Varying a minibinder against a DUF538 family protein

The binder covered two stretches of strand and loop on a DUF538 family protein from Pentapetalae. One presented a hydrophobic patch of two leucines and a phenylalanine beside a glutamate. The other offered threonines, exposed backbone, another leucine and an arginine.

Target sequence: MSSQETKTDQREGAEIYNGGGTICKQKANEILSTMNLPKGLLPLDNMTEIGYNKSTGYVWIKIKNKITHKFKAIGQNVSYDSEVTAFVENRRMRKLSGVKSRELFLWVTIADIAINDQDPTKITFATSTGLSRTFPVTAFEEE

Starting minibinder, 64 residues: NGYSADDYRFNTKNPAARGQLLDKMAESERMMASGKYSEDELRMMQSGYDILKILLAKFDEANQ

Computed backbone of the complex, before any changes:
């Protein structure tokens, strides 16, 4: 199944917000808060669209230009493509697309972000194969 | 900044993780050979590459 067909299936019945970064950011913050994820995971000031399928947890975010954001508390650079998608659930983003972390002077695609169930002060960024690093959640709460 | 192999975790039972390590090592080799980077950048890239080698060795040791 092509990625375009998969995106179309997941967007059926979704709430869609256009028309300004303030509205999109407010919705993104609402989704993150409802799912007990830190708001700083999506430090995107230039969102042009956000879609949310409440029944599946599917989210897509469009931004005008690719950005790189430095999380200063941990010294990590994270890049966000012009479109970011994920399935969001309690304390987790899975099947993440459009997000890369700077590791070992290489950009590494992040497929999963999850808060540790046994220690909710910790959040783990992982690739699709499970290669991962863990950080304090507070690094992603505010800047 | 100081990378450490101990900062990384991986699933030693997933052979795709080994392939990912090899793919990233090859990408690092191509970048270092490209002629596009300063001596300081190459030194830092080499340190990242050396950590990738350590992770690969840890994967293989766990699967002996």
């Amino acid at each position: 199944m092509s990625s375009q067909e998969t995106k179309t299936d997941q967007r059926e019945g979704a709430e869609i917000y256009n028309g300004g970064g303030t509205i999109c950011k407010q919705k993104a913050n609402e989704i993150l808060s409802t799912m007990n994820l830190p708001k700083g995971l999506l430090p995107l000031d230039n969102m042009t669209e956000i879609g949310y399928n409440k029944s599946t947890g599917y989210v897509w975010i469009k931004i005008k230009n690719k950005i790189t954001h430095k999380f200063k508390a941990i010294g990590q650079n994270v890049s966000y493509d012009s479109e970011v998608t994920a399935f969001v659930e309690n304390r987790r983003m899975r099947k993440l697309s459009g997000v890369k972390s700077r590791e070992l002077f290489l950009w590494v695609t992040i497929a999963d972000i999850a808060i540790n169930d046994q220690d909710p002060t910790k959040i783990t960024f992982a690739t699709s194969t499970g290669l991962s690093r863990t950080f304090p959640v507070t690094a992603f709460e505010e800047e | 900044n100081g990378y450490s192999a101990d900062d990384y975790r991986f699933n030693t039972k997933n052979p795709a993780a080994r392939g990912q390590l090899l793919d990233k090592m090859a990408e690092s080799e191509r970048m270092m050979a490209s002629g596009k980077y300063s001596e300081d950048e190459l030194r830092m890239m080499q340190s990242g590459y050396d950590i990738l080698k350590i992770l690969l060795a840890k994967f293989d040791e766990a699967n002996q």

All structures and outcomes here were computed, so each gain or loss reflects a prediction about the interface and was never measured in an assay. Each round mutated the parent, meaning the best design so far.

Round 1 combined F10I and M45I for a predicted gain, and the variant became the parent. In the binder's N-terminal loop, Ile10 packed against target Leu131 as phenylalanine had, while Ile45 in helix 2 kept methionine's contact with target Phe105. Elsewhere, binder Asn11 gained a backbone hydrogen bond to target Gly130, and binder Asp7 and Tyr8 engaged target Arg133. The branched side chains may have seated the binder better, though neither was tested alone.

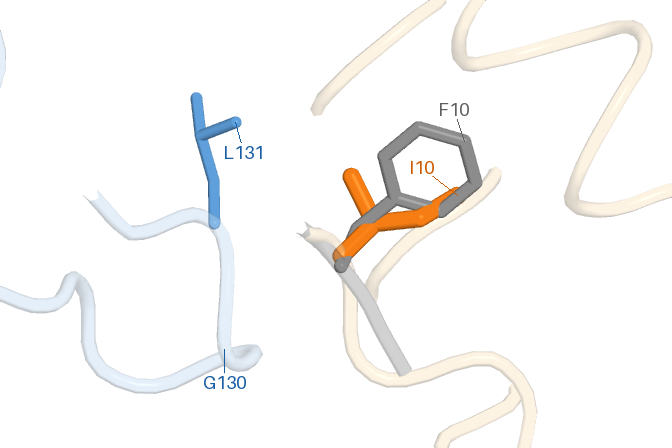
F10I near target Gly130 and Leu131, with the old side chain gray, the new one orange and target residues blue. In every panel, a dashed line is a polar contact in that particular model; the discussion ignores those that don't recur across predictions.

Round 2, R9S with M31A, left the prediction essentially unchanged, and the parent stayed. Binder loop position 9 bonded to target Ser132 backbone to backbone, which serine could do as well as arginine. Ala31 in helix 1 gave up methionine's contacts with target Phe105 and Leu106, suggesting that these were dispensable.

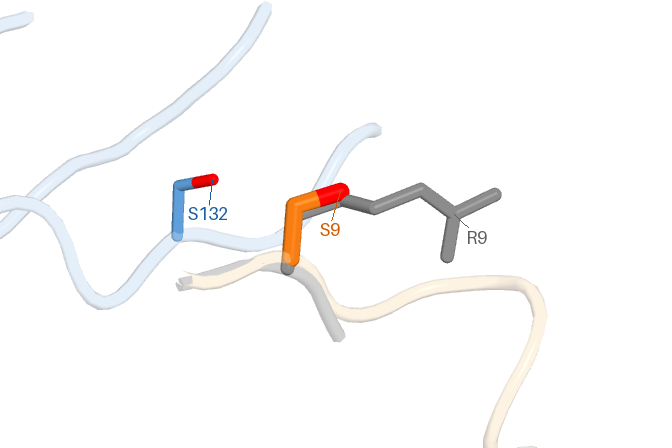
R9S beside target Ser132.

In round 3, Y3V and Y8P brought a large predicted loss. In the parent's loop, Tyr3 lay against target Leu104 and Phe105, while Tyr8 touched Leu104 and hydrogen-bonded to target Glu103 and Arg133. The variant could not be placed reliably. Removing both rings probably stripped away much of this packing, and proline may also have distorted the loop.

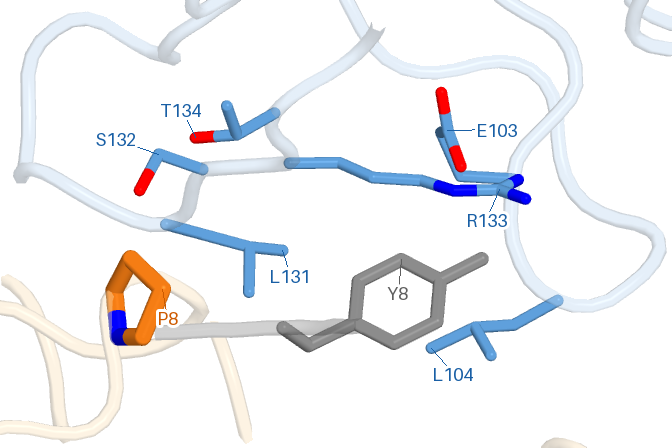
Y8P overlaid on the parent's pose, near target Glu103, Leu104 and Arg133.

Round 4 paired N11L with Q20T, and the predicted loss was large. Binder Asn11 had sat against target Gly130, and Gln20 in helix 1 had hydrogen-bonded to target Thr127 and Thr129. Leucine may have suited the loop poorly, or threonine may have lacked the reach, but no dependable structure emerged to distinguish these explanations.

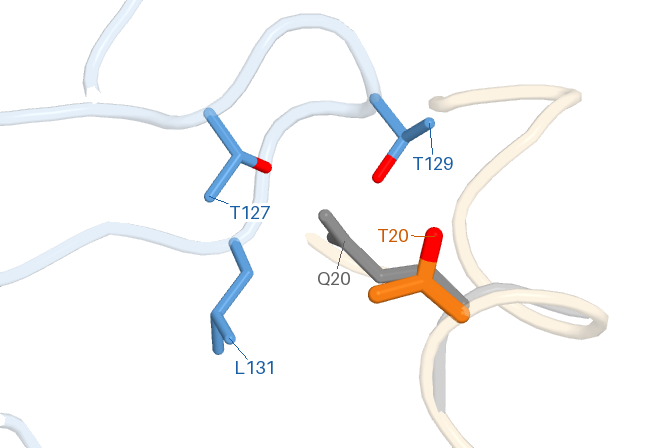
Q20T overlaid on the parent's pose, with target Thr127, Thr129 and Leu131.

Round 5 tried N11F alone and produced a large predicted loss, leaving the binder's placement uncertain. Asn11 had bonded to target Gly130 through its backbone, yet its side chain evidently mattered. A bulky hydrophobic group may not fit where the two backbones approach so closely.

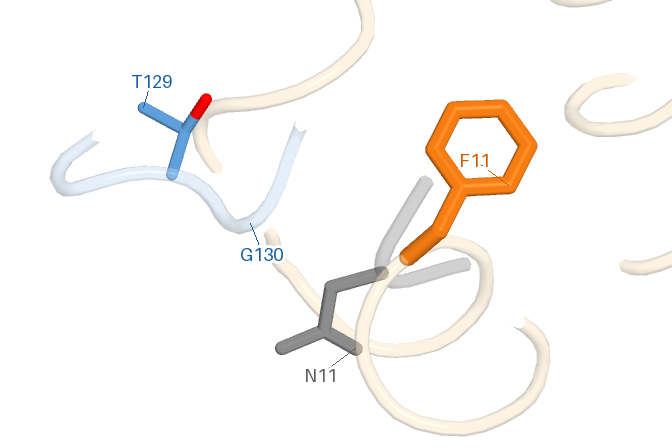
N11F superimposed on the parent's pose, beside target Thr129 and Gly130.

A large predicted loss followed Y8K in round 6. No convincing complex was modelled. Lysine could in principle pair with target Glu103, but it would also bring positive charge near target Arg133. Tyrosine had hydrogen-bonded to both while packing against target Leu104, a combination that lysine probably could not supply.

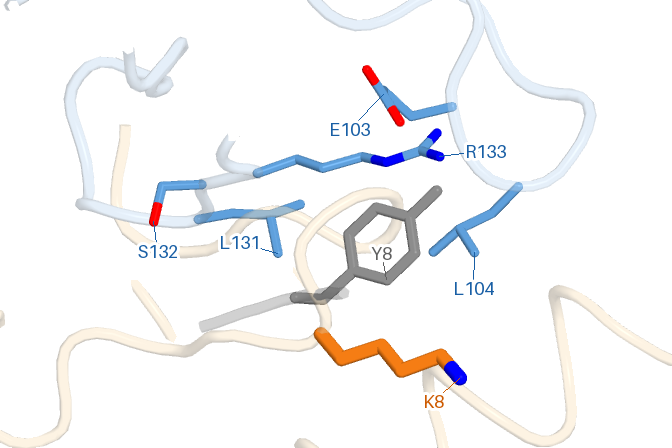
Y8K laid onto the parent's pose, among target Glu103, Leu104 and Arg133.

Round 7 introduced N11D, which was neutral in the prediction and was not kept. Aspartate preserved both the backbone bond and the packing with target Gly130. Since it closely resembles asparagine in shape, this position appeared to prefer a small polar residue, with or without a negative charge.

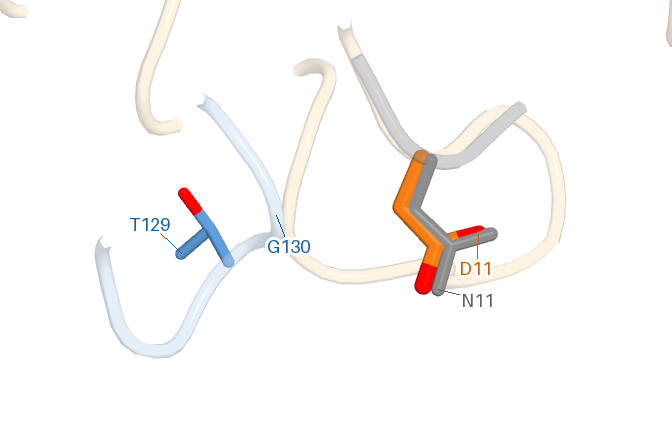
N11D next to target Thr129 and Gly130.

In round 8, G48L caused a large predicted loss. Gly48 in the binder's helix 2 had only grazed target Leu104, and the leucine variant had no trustworthy placement. Glycine's lack of a side chain may have left room for the target, so a position with little contact is not necessarily free to grow.

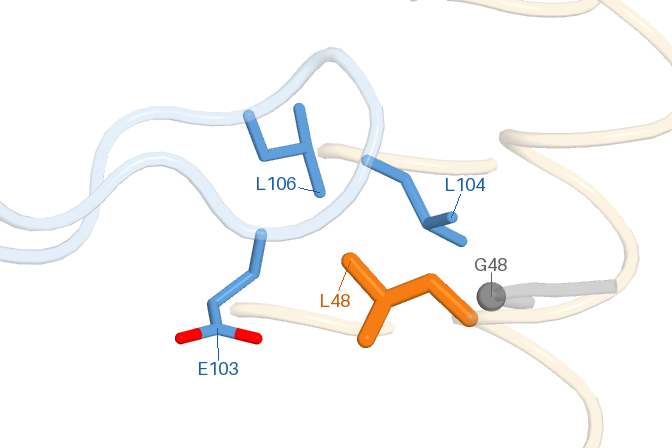
G48L with target Glu103, Leu104 and Leu106.

Round 9 joined Y3R to N14Y and gave a predicted loss. Binder Arg3 abandoned tyrosine's contacts with target Leu104 and Phe105, bonding to target Gln76 and lying near the like-charged Arg133. Binder Asp7 also lost its salt bridge to Arg133. Further along the loop, Tyr14 packed against target Thr129, which asparagine had only brushed. Lost hydrophobic packing and charge repulsion at position 3 offer a plausible explanation, although the mutations were not separated.

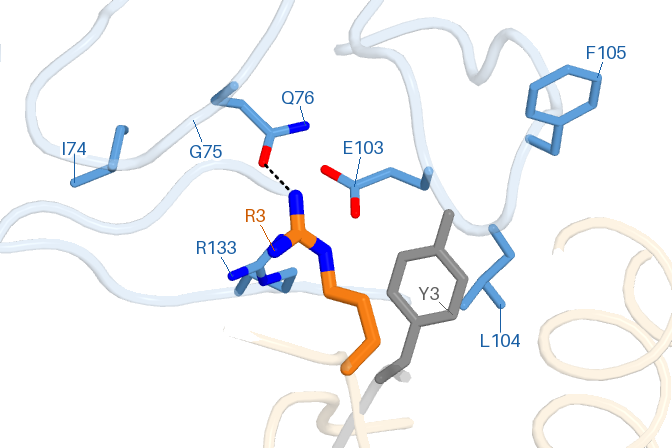
Y3R among target Gln76, Leu104, Phe105 and Arg133.

E27Q made no appreciable predicted difference in round 10, so the parent was retained. Glutamate and glutamine at this helix 1 position both rested on target Leu106, a contact that apparently did not need the charge.

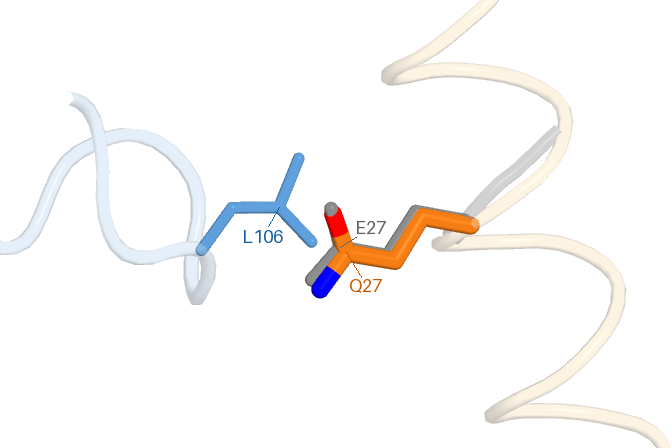
E27Q against target Leu106.

Round 11 brought together D7W and I51V, yielding a predicted gain and a new parent. In the binder's loop, Trp7 gave up aspartate's salt bridge but still packed against target Arg133, and aromatic rings often pair well with arginine. The smaller Val51 in helix 2 kept contact with target Leu104. Binder Tyr8, Leu21 and Leu55 gained contacts with target Leu131, while hydrogen bonds to target Arg133 and Thr127 disappeared. Better hydrophobic packing may have outweighed the lost polar contacts, but the gain belonged to the pair.

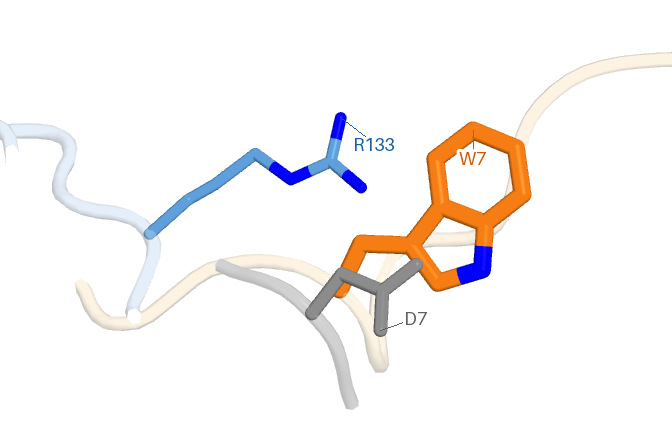
D7W beside target Arg133.

Round 12 tested A17M, a predicted gain that was carried forward. Alanine in helix 1 had scarcely reached target Thr129 and Gly130, whereas methionine packed against both and against Leu131. Its long, flexible side chain probably filled unused space. Binder Asn14 and Gln20 regained hydrogen bonds to target Thr129 and Thr127, respectively. In exchange, binder Ile10 and Leu21 lost their packing on Leu131, and Asn11 lost its backbone bond.

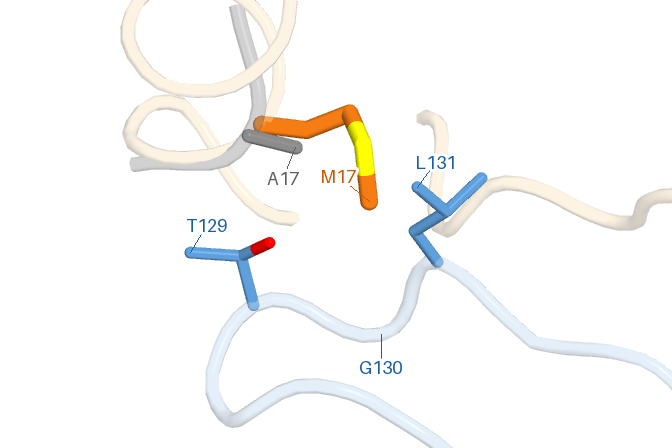
A17M with target Thr129, Gly130 and Leu131.

In round 13, W7D and Q20H came out level with the parent in the prediction and were set aside. Binder Asp7 restored the salt bridge to target Arg133. His20 kept the hydrogen bond to target Thr129, lost the one to Thr127 and added packing on Leu131. Either both mutations mattered little or their effects cancelled, which cautions against crediting tryptophan alone for round 11.

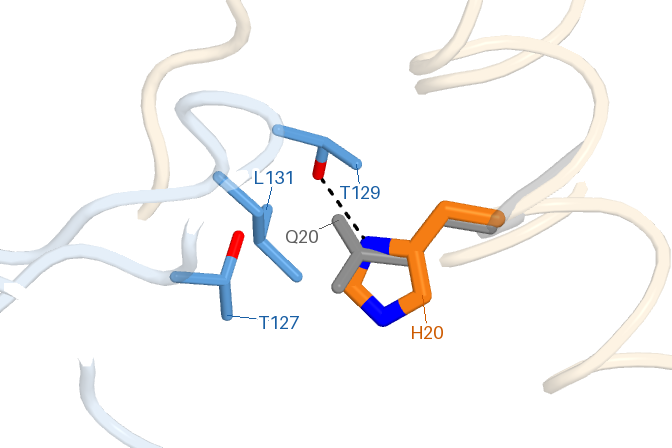
Q20H near target Thr127, Thr129 and Leu131.

Round 14 combined K24M with E27Q, with neither a predicted gain nor a loss, and the parent stood. In helix 1, Met24 lost lysine's hydrogen bond to the backbone of target Trp107, but kept contact with target Leu106 and reached Leu131. Binder Gln27 stayed on Leu106. The extra packing may have compensated for the missing bond.

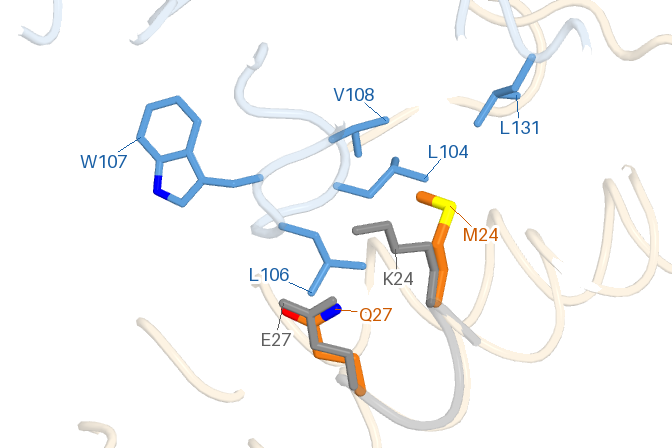
K24M and E27Q with target Leu106, Trp107 and Leu131.

Round 15 coupled E27Q with L55F and showed a large predicted loss. Leu55 in the binder's helix 2 had been at the edge of contact with target Leu131, and the variant's position could not be established. Because E27Q had been tolerated in rounds 10 and 14, phenylalanine was the likelier cause, perhaps by crowding the interface or the binder's own core.

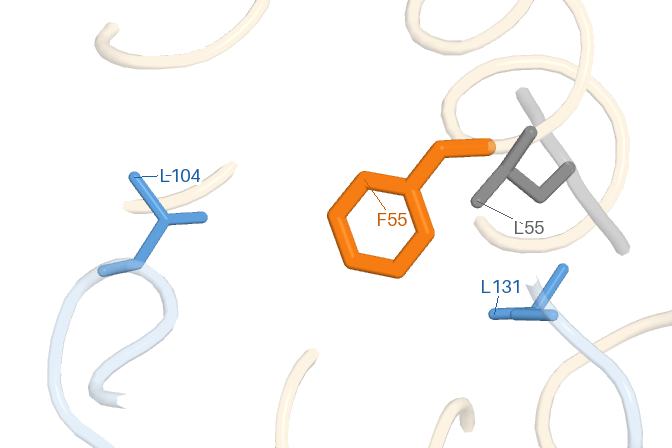
L55F near target Leu104 and Leu131.

M17D and M44Q, in round 16, led to a large predicted loss. Binder Met17 had covered target Thr129 through Leu131, and Met44 in helix 2 had leaned on target Phe105. Burying a charge or an amide in these places would probably be costly, but there was no reliable complex to inspect, and either mutation could have been responsible.

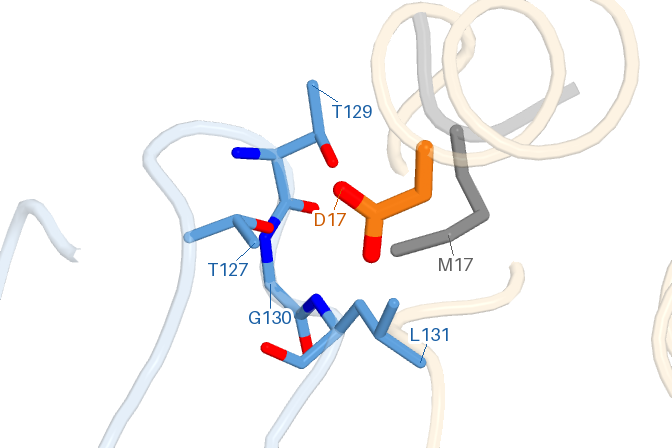
M17D overlaid on the parent's pose, by target Thr129, Gly130 and Leu131.

Round 17 made the single mutation Q20L, which left the prediction about even and was not adopted. Leucine could not form glutamine's hydrogen bonds to target Thr127 and Thr129, but it packed against both and added Leu131. As at binder position 24, nonpolar contact seemed able to replace hydrogen bonding.

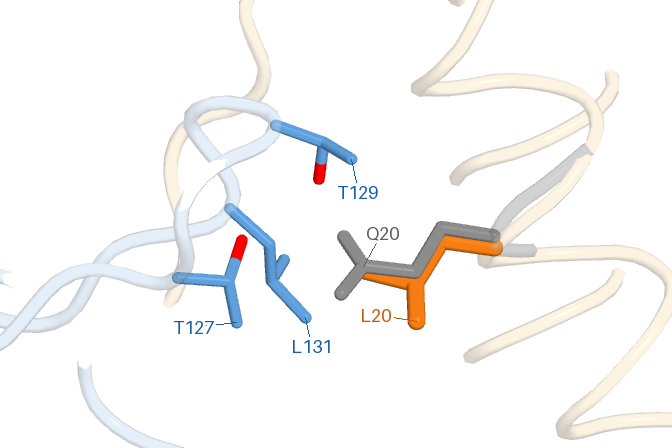
Q20L beside target Thr127, Thr129 and Leu131.

Round 18 paired N11Y with K24A, resulting in a large predicted loss and no credible placement. Tyrosine put a large ring where binder Asn11 had met target Gly130, echoing N11F. Alanine removed the long chain with which binder Lys24 had reached target Leu106 and Trp107. Both may have contributed.

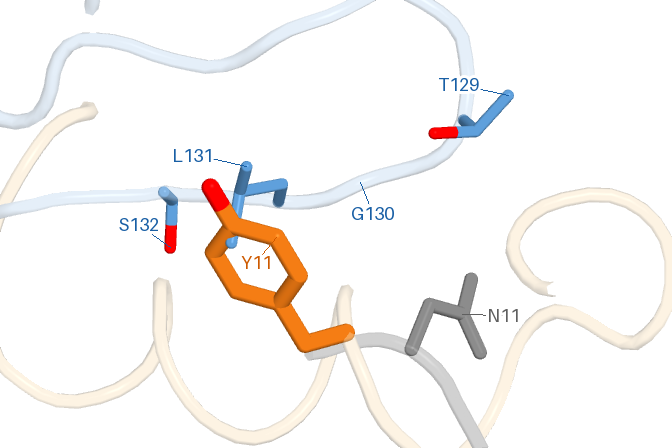
N11Y superimposed on the parent's pose, along target Thr129 to Ser132.

The best design overall came from round 12 and carried D7W, F10I, A17M, M45I and I51V. It showed a large predicted gain over the start, with a confidently modelled interface.

Final sequence: NGYSADWYRINTKNPAMRGQLLDKMAESERMMASGKYSEDELRMIQSGYDVLKILLAKFDEANQ

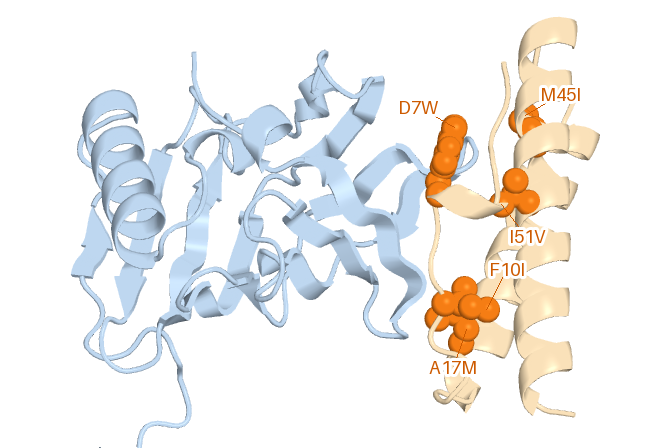
The whole final complex, with the target pale blue, the binder pale orange and side chains that differ from the start as orange spheres.

Taken together, the predictions favored a binder that surrounded target Leu104, Phe105 and Leu106 with aromatic and aliphatic groups. Binder Tyr3, Met44, Ile45, Val51 and Leu52 supplied much of that cover, while Tyr8 linked the patch to target Glu103 and Arg133. Over target Thr129 to Leu131, they favored methionine at binder position 17 and a small polar residue at 11, with position 9 pairing through its backbone to target Ser132.

There was more freedom at binder position 20, which accepted glutamine, leucine or histidine, and at 27, which took glutamate or glutamine. In the combinations tried, lysine or methionine served at 24, and tryptophan or aspartate at 7. The predictions argued against a bulky residue at 11, leucine in place of Gly48 and loss of the Tyr8 ring. On the weaker evidence of paired mutations, they also disfavored arginine at 3, phenylalanine at 55 and polar replacements for Met17 and Met44.